# Mutating a nanobody against a gamma-butyrobetaine hydroxylase-like protein

The target is a gamma-butyrobetaine hydroxylase-like N-terminal domain-containing protein from Hyphomicrobiales.

Target sequence: MSEIWPTELSVSPDRRTLSVTFTDGARFALPAERMRVLSPSAEVQGHGPGQKITVPGKRDVAIRAVQPTGNYAVRIAFDDGHDTGIFTWTYLRQLGEEGEALFAAYEAELAEKGLSRDPGSPGDFGFPLSPGSCR

Starting nanobody, numbered sequentially: QVQLAESGGGLVQPGGSLRLSCSASGGIDKFFYVGWYRQAPGKQRELVASIFSLRRPFTNYADSVKGRFTISRDNVEKRVYLEMNNLKPEDTAVYYCNANSFSGEYWGQGTQVTVSS

Here is the predicted structure of the unmutated complex.
Amino acid sequence: MSEIWPTELSVSPDRRTLSVTFTDGARFALPAERMRVLSPSAEVQGHGPGQKITVPGKRDVAIRAVQPTGNYAVRIAFDDGHDTGIFTWTYLRQLGEEGEALFAAYEAELAEKGLSRDPGSPGDFGFPLSPGSCR
Amino acid sequence: QVQLAESGGGLVQPGGSLRLSCSASGGIDKFFYVGWYRQAPGKQRELVASIFSLRRPFTNYADSVKGRFTISRDNVEKRVYLEMNNLKPEDTAVYYCNANSFSGEYWGQGTQVTVSS
Repeated sequence: MSEIWPTELSVSPDRRTLSVTFTDGARFALPAERMRVLSPSAEVQGHGPGQKITVPGKRDVAIRAVQPTGNYAVRIAFDDGHDTGIFTWTYLRQLGEEGEALFAAYEAELAEKGLSRDPGSPGDFGFPLSPGSCR
Repeated sequence: QVQLAESGGGLVQPGGSLRLSCSASGGIDKFFYVGWYRQAPGKQRELVASIFSLRRPFTNYADSVKGRFTISRDNVEKRVYLEMNNLKPEDTAVYYCNANSFSGEYWGQGTQVTVSS
């Protein structure tokens, strides 16, 4: 059985979707917003489980750049200045398979905190409103 | 065994143009990422331009070269080009082709670009 690896990566013309195809034929269209708010960067995930930061205001975020990191990941820079997320092939697949459920949970967290996906809404100042315990 | 080769470097006057070319044994068209980097004496290597994706090019440029340099991929010639226009003395450097497949990262040996009166 072949290992599961990407065979193609592409960014849509509007820069709002990363498409990935794997060796088993699976294909996923990953919205830039999803990748941004679920970024594996410590700026989003914190220092461990349960320390995630709920990032508001990213509905219109776009991909600015994609740069390989070794042979196991890509670094994705977004047009809001976030460029510290290193997306492994395994994590891209997880976002493809589980991303709708993960995003629904994110939307519920926004609602509970009175935050919004919309840019320029309360909480979207370019600074964290309340970054949690991780500094 | 992939080997990258750069060509098209040389000596030009300020305001001149050069076109660099990068090819790979087995074809550059198999690499989802190709980047041009440069290194001037005493400086760190820096990204100049990159092209991502095999079918729809997605490009990125260093601020210092935007509007002057253009990266492109030619799948018929199986080459990636860096068109350099309005060259300035600060563009003087060794230019390297960097390419990534999903199985490896590769670098060329570099080609010298010198911009001088």

Every structure and outcome here comes from computational prediction, and none has been measured.

## Trial 1: Phe32→Trp + Tyr33→Trp + Gly104→Val

Problem: Binder Phe32 touches target Leu9 and Pro68, binder Tyr33 meets target Gln67 and Pro68, and binder Gly104 grazes target Asn71. What does enlarging all three do?

Solution: Predicted binding is about the same, so the starting design remains the baseline. Trp32 reaches target Val74 and Trp33 hydrogen-bonds to the target's Val66 backbone. Losses elsewhere, including binder Ser53's hydrogen bond to target Leu9, may offset these gains.

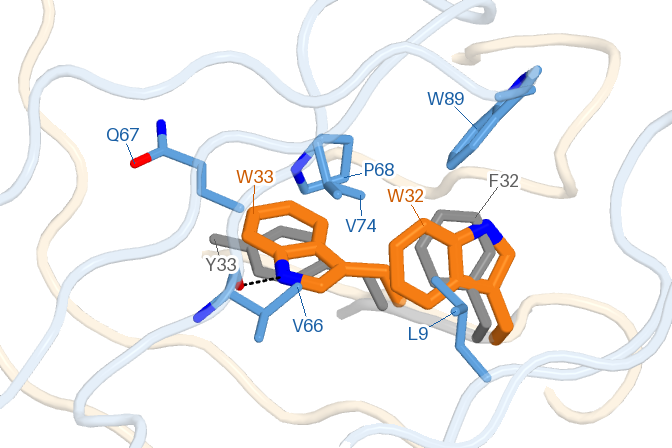
Phe32→Trp + Tyr33→Trp near target Leu9, Val66 and Pro68, with old side chains gray, new ones orange and target residues blue. Each close-up shows one of several predicted models, with close polar atoms joined by dashes; the text goes by what most predictions agree on, which may be fewer bonds.

## Trial 2: Tyr33→Gly + Arg55→Tyr

Problem: Binder Tyr33 lies against target Gln67 and Pro68, while binder Arg55 forms a salt bridge with target Glu8. How does replacing both fare?

Solution: The pair is expected to hurt badly, and the binder cannot be placed reliably. Losing the ring, the charge or both could be responsible.

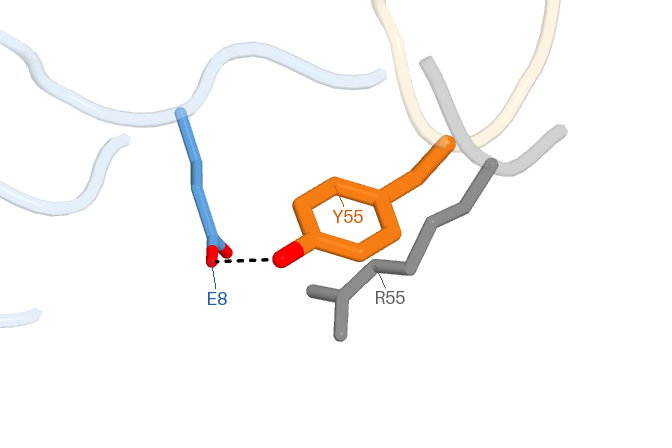
Arg55→Tyr beside target Glu8.

## Trial 3: Tyr33→Leu + Thr59→Val

Problem: Binder Tyr33 contacts target Gln67 and Pro68, and binder Thr59 brushes target Arg15. What if both become aliphatic?

Solution: The modelled interaction gets much weaker, with no dependable binding geometry. Since Thr59 made little contact, the lost ring is the likelier cause, though neither mutation is isolated.

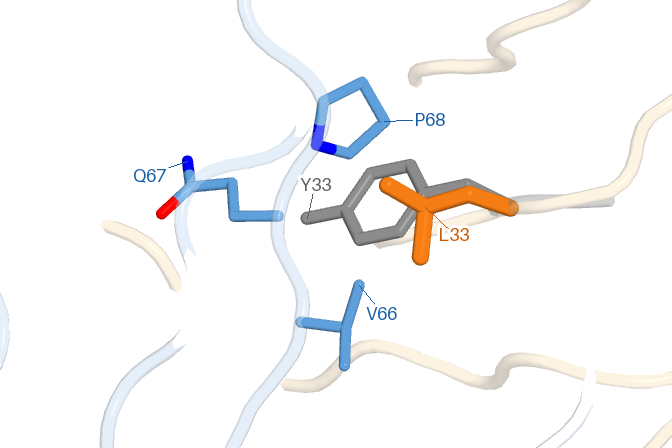
Tyr33→Leu, overlaid on the earlier pose, near target Val66, Gln67 and Pro68.

## Trial 4: Phe32→Tyr

Problem: In the binder's CDR1 loop, Phe32 rests on target Leu9 and Pro68. What does adding a hydroxyl do?

Solution: It is predicted to strengthen binding, and Tyr32 joins the baseline. The ring keeps the same partners, so the contacts do not explain the gain.

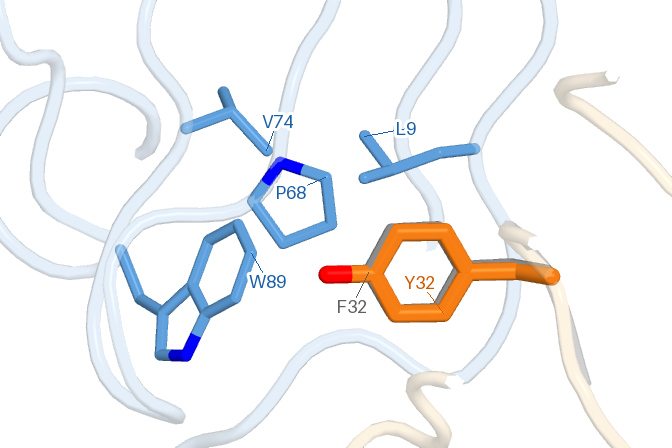
Phe32→Tyr beside target Leu9 and Pro68.

## Trial 5: Phe58→Leu

Problem: In the binder's CDR2, Phe58 spans target Val11, Arg15, Ile63, Arg64 and Ala65. How does a smaller hydrophobic residue compare?

Solution: Leucine is expected to help and is carried forward. It retains only target Arg15, Arg64 and Ala65, but may fit among them more comfortably than a rigid ring.

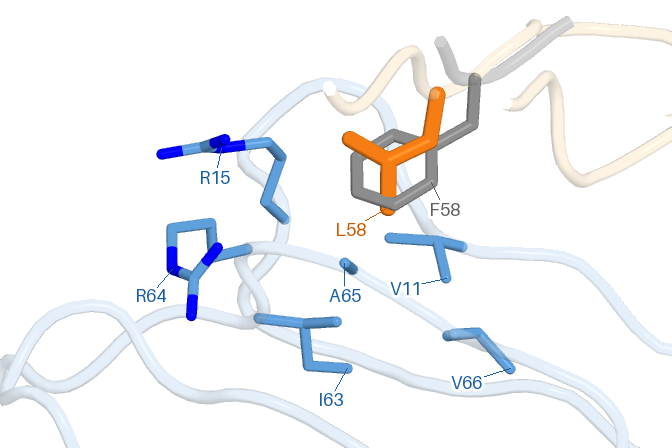
Phe58→Leu near target Val11, Arg15, Arg64 and Ala65.

## Trial 6: Phe102→Thr

Problem: In the binder's CDR3, Phe102 nestles against target Pro6, Thr7, Glu8, Leu9 and Trp89. What happens with a small polar residue?

Solution: Predicted binding weakens sharply, and no convincing complex emerges. Threonine probably cannot cover the largely nonpolar surface that the ring buried.

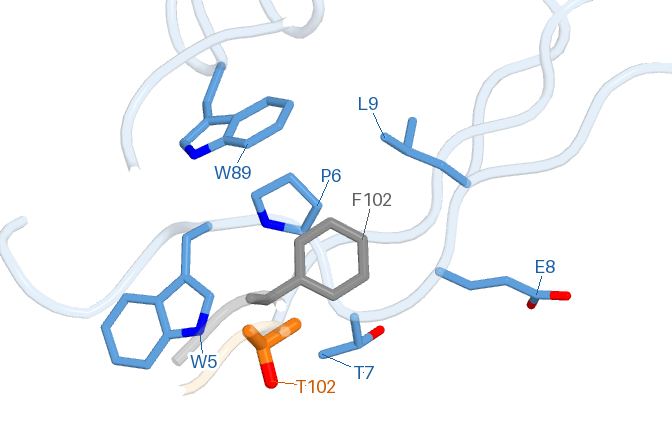
Phe102→Thr, overlaid on the earlier pose, near target Pro6, Leu9 and Trp89.

## Trial 7: Ser53→Tyr + Arg56→Tyr + Leu58→Tyr

Problem: Binder Ser53 skims target Leu9 and Ser10, binder Arg56 touches target Pro13, and binder Leu58 meets target Arg15, Arg64 and Ala65. What do three tyrosines do to CDR2?

Solution: Together they are expected to hurt greatly, leaving the binder's placement uncertain. Crowding is plausible, but no single mutation can be blamed.

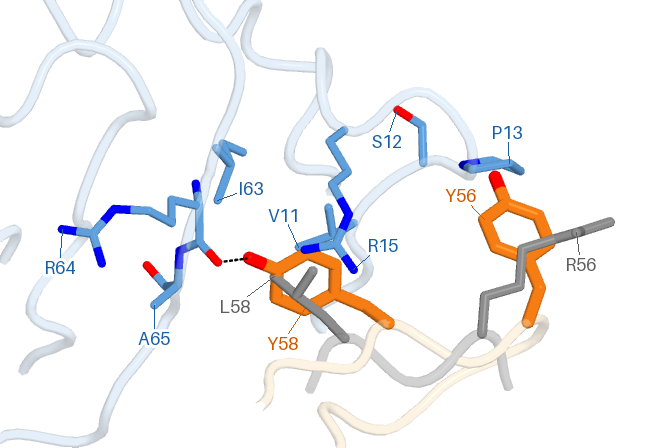
Arg56→Tyr + Leu58→Tyr near target Pro13, Arg15 and Ala65.

## Trial 8: Phe52→Leu + Phe102→His

Problem: Binder Phe52, in CDR2, covers target Leu9, Ser10, Val11 and Val66. Binder Phe102 lines target Pro6 through Leu9 and Trp89. What follows from exchanging both?

Solution: The modelled interaction becomes far weaker. Leu52 keeps only target Val66, while His102 touches target Thr7 and hydrogen-bonds through its backbone to target Trp5. Lost hydrophobic packing at either site could explain the drop.

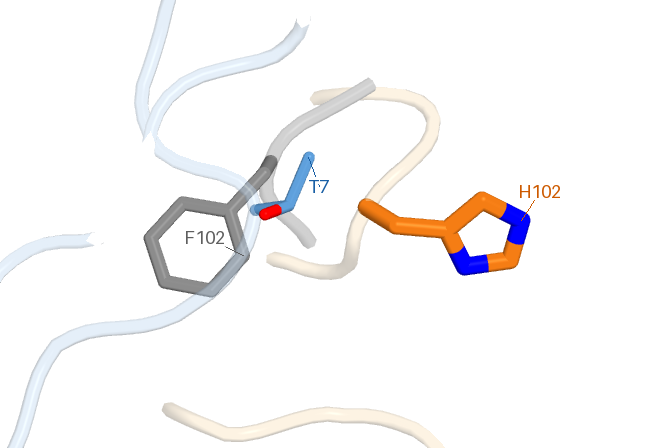
Phe102→His beside target Thr7, with the old binder overlaid on the new pose.

## Trial 9: Phe52→Tyr + Leu58→Tyr + Phe102→Ile

Problem: Binder Phe52 meets target Leu9 through Val11 and Val66, binder Leu58 meets target Arg15, Arg64 and Ala65, and binder Phe102 covers the patch by target Trp89. How does redistributing the rings fare?

Solution: It is predicted to weaken binding severely, with no trustworthy pose. Tyr58 and the removal of Phe102 each featured in earlier setbacks, so either may contribute.

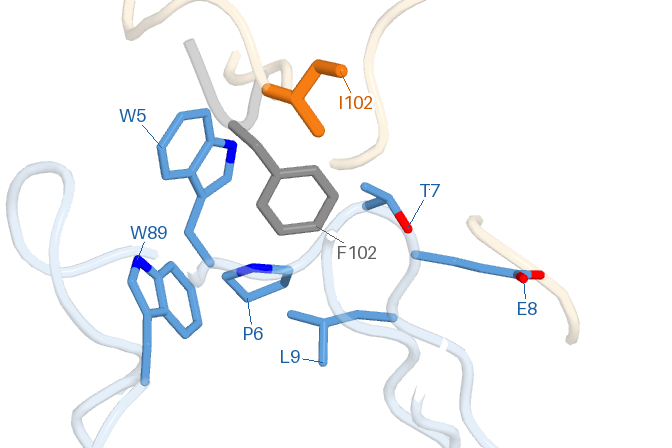
Phe102→Ile, overlaid on the earlier pose, near target Pro6, Leu9 and Trp89.

## Trial 10: Phe102→Glu + Glu105→Gly

Problem: Binder Phe102 contacts target Pro6 through Leu9 and Trp89, whereas binder Glu105 hardly reaches target Asn71. What does moving the negative charge do?

Solution: This is expected to hurt substantially, and the binding geometry is unresolved. A carboxylate probably suits neither the hydrophobic patch nor nearby target Glu8, although Gly105 may also matter.

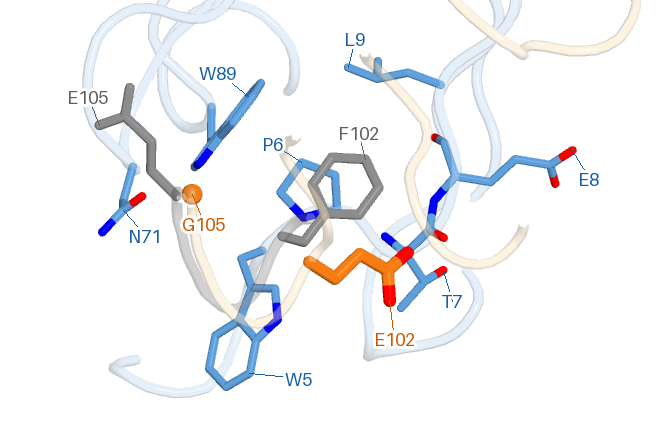
Phe102→Glu + Glu105→Gly, overlaid on the earlier pose, near target Glu8, Asn71 and Trp89.

## Trial 11: Phe52→Leu + Asn100→Phe

Problem: Binder Phe52 covers target Leu9 through Val11 and Val66, and binder Asn100, in CDR3, touches target Pro68. What if one site loses a ring and the other gains one?

Solution: The modelled interaction gets stronger, and both mutations enter the baseline. Leu52 retains only target Val66, and Phe100 sits on target Pro68. Aromatic rings pack well against proline, which may contribute, though credit cannot be divided. That Leu52 is tolerated here points toward His102 as the trouble in trial 8.

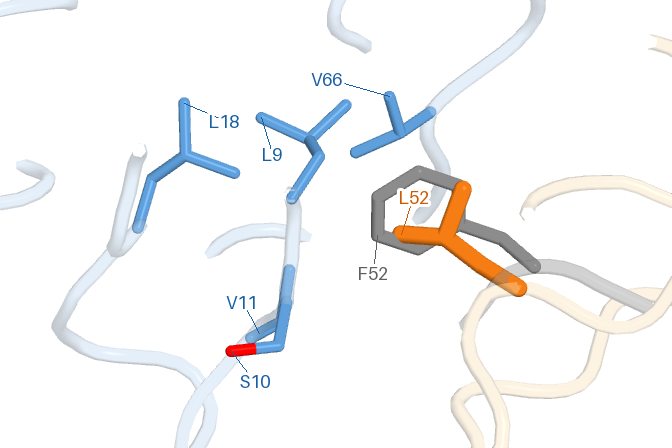
Phe52→Leu near target Leu9, Val11 and Val66.

## Trial 12: Tyr33→Trp

Problem: Binder Tyr33 leans on target Gln67 and Pro68. What does tryptophan do on its own?

Solution: Predicted binding is essentially unchanged, and the baseline stays. Trp33 keeps both contacts and hydrogen-bonds to the target's Val66 backbone, while binder Asn60 bonds to the target's Arg64 backbone. These bonds may merely repay the cost of displacing water.

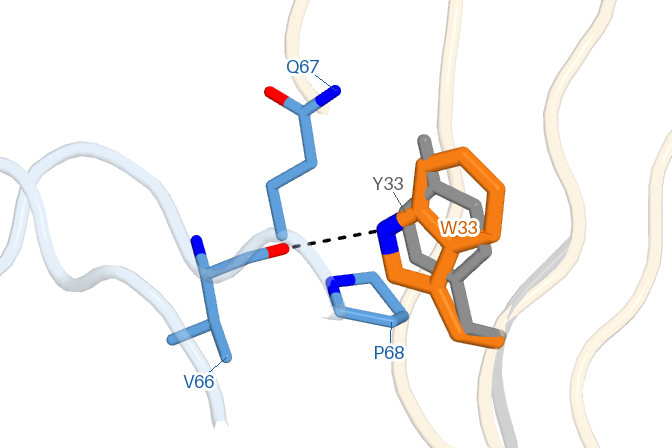
Tyr33→Trp beside target Val66, Gln67 and Pro68.

## Trial 13: Leu52→Gly

Problem: Binder Leu52 touches target Val66. What happens without its side chain?

Solution: Binding is predicted to weaken drastically, and the binder finds no reliable position. Since phenylalanine and leucine both serve here, glycine may leave a cavity or loosen CDR2.

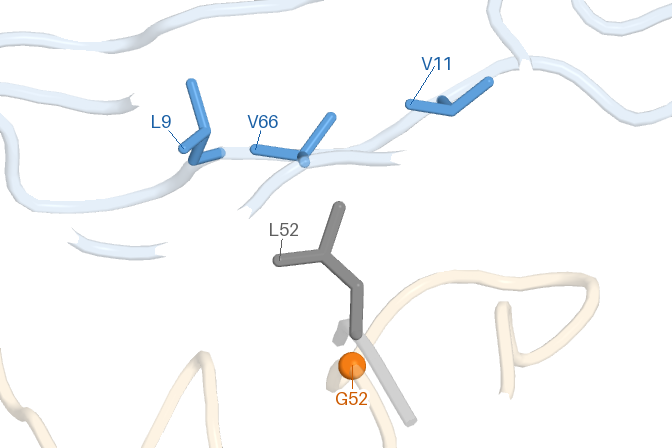
Leu52→Gly near target Leu9, Val11 and Val66.

## Trial 14: Tyr33→Trp + Ser53→Gly

Problem: Binder Tyr33 contacts target Gln67 and Pro68, and binder Ser53 now rests against target Ser10. What does enlarging one and trimming the other do?

Solution: The modelled interaction holds about level, so neither mutation is kept. Trp33 again bonds to the target's Val66 backbone, Gly53 only grazes target Leu9, and binder Leu52 reaches target Val11. The serine side chain appears dispensable.

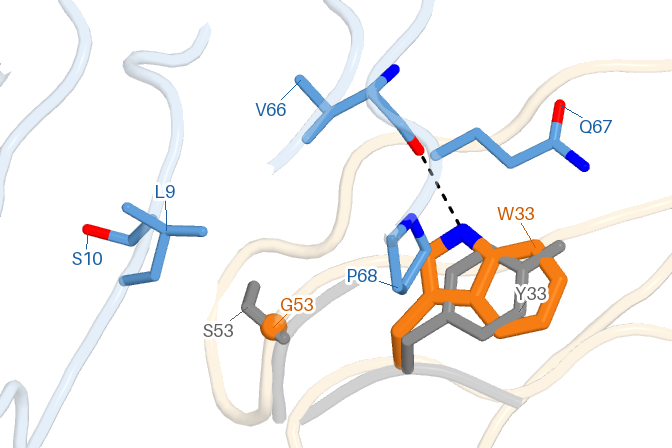
Tyr33→Trp + Ser53→Gly near target Ser10, Val66 and Pro68.

## Trial 15: Tyr32→Trp

Problem: Binder Tyr32 sits against target Leu9 and Pro68. How does a larger ring compare?

Solution: It is expected to hurt. Trp32 adds target Val74, but the binder's framework Tyr37 loses its hydrogen bond to target Gln67, suggesting that the bulk shifts neighboring contacts.

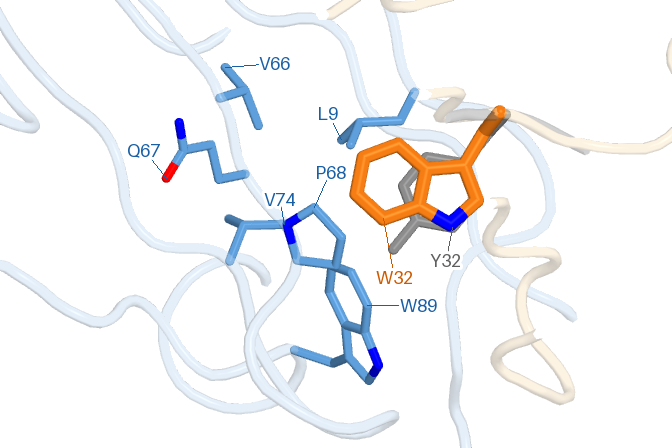
Tyr32→Trp near target Leu9, Gln67, Pro68 and Val74.

## Trial 16: Tyr32→Ile

Problem: Binder Tyr32 bridges target Leu9 and Pro68. What about a branched aliphatic residue?

Solution: The modelled interaction gets much weaker. Ile32 keeps target Leu9 but misses Pro68, and binder Phe102 loses contact with target Leu9. Spanning this site seems to take a ring's reach.

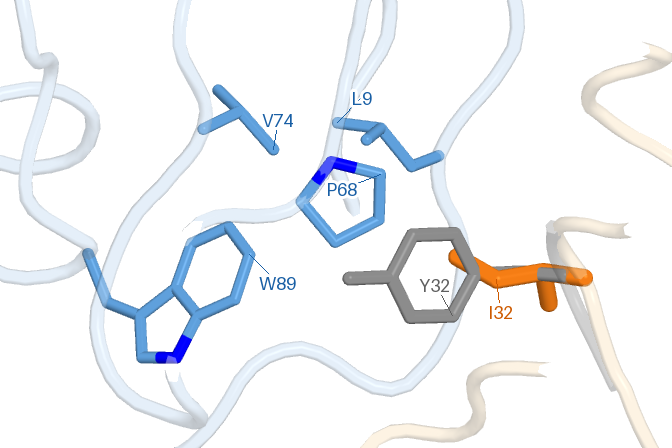
Tyr32→Ile near target Leu9 and Pro68.

## Trial 17: Tyr33→Trp + Ser53→Gly + Arg56→Asn

Problem: Binder Tyr33 meets target Gln67 and Pro68, binder Ser53 meets target Ser10, and binder Arg56 meets target Pro13. How does this combination fare?

Solution: It is predicted to strengthen binding, and all three mutations are kept. Trp33 and Gly53 behave as in trial 14, and Asn56 still touches target Pro13. Binder Tyr32 gains target Trp89, binder Leu52 gains target Val11, and binder Arg55 regains its salt bridge with target Glu8. Only Arg56→Asn separates this variant from trial 14, so it appears decisive in this setting, perhaps by letting neighboring Arg55 settle.

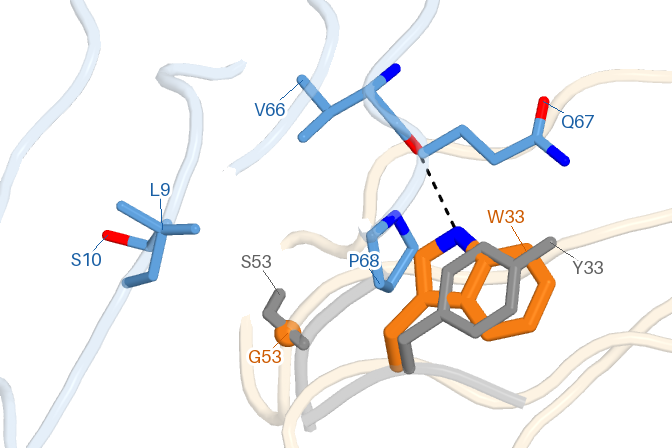
Tyr33→Trp + Ser53→Gly near target Leu9, Ser10, Val66 and Pro68.

## What this target wants from a binder

The best design comes from trial 17 and is predicted to bind far more strongly than the start. It carries Phe32→Tyr + Tyr33→Trp + Phe52→Leu + Ser53→Gly + Arg56→Asn + Phe58→Leu + Asn100→Phe.

Final sequence: QVQLAESGGGLVQPGGSLRLSCSASGGIDKFYWVGWYRQAPGKQRELVASILGLRNPLTNYADSVKGRFTISRDNVEKRVYLEMNNLKPEDTAVYYCNAFSFSGEYWGQGTQVTVSS

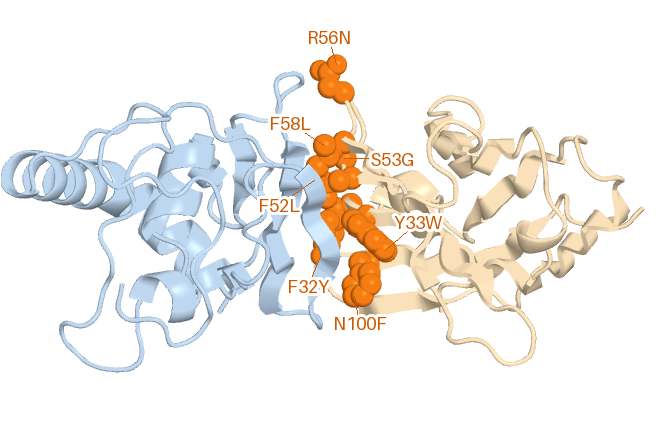
The final complex, with the target pale blue, the binder pale orange and side chains that differ from the start as orange spheres.

The predictions favor an aromatic core on the binder. Phe102 covers target Pro6 through Leu9 and Trp89, and Tyr32 bridges target Leu9 and Pro68. Tyrosine or tryptophan at binder position 33 also lies on target Pro68, as does binder Phe100, which was tested only alongside Leu52.

In CDR2, they favor medium-sized hydrophobic residues at 52 and 58, facing target Val11, Ala65 and Val66. They also favor Asn56 in the company of Trp33 and Gly53, with Arg55 paired to target Glu8.

They disfavor replacing binder Phe102, stripping position 52 to glycine, and exchanging Tyr32 for isoleucine or tryptophan. Combinations that remove the ring at 33 or load CDR2 with tyrosines also fare poorly. An added contact or hydrogen bond does not by itself promise stronger predicted binding.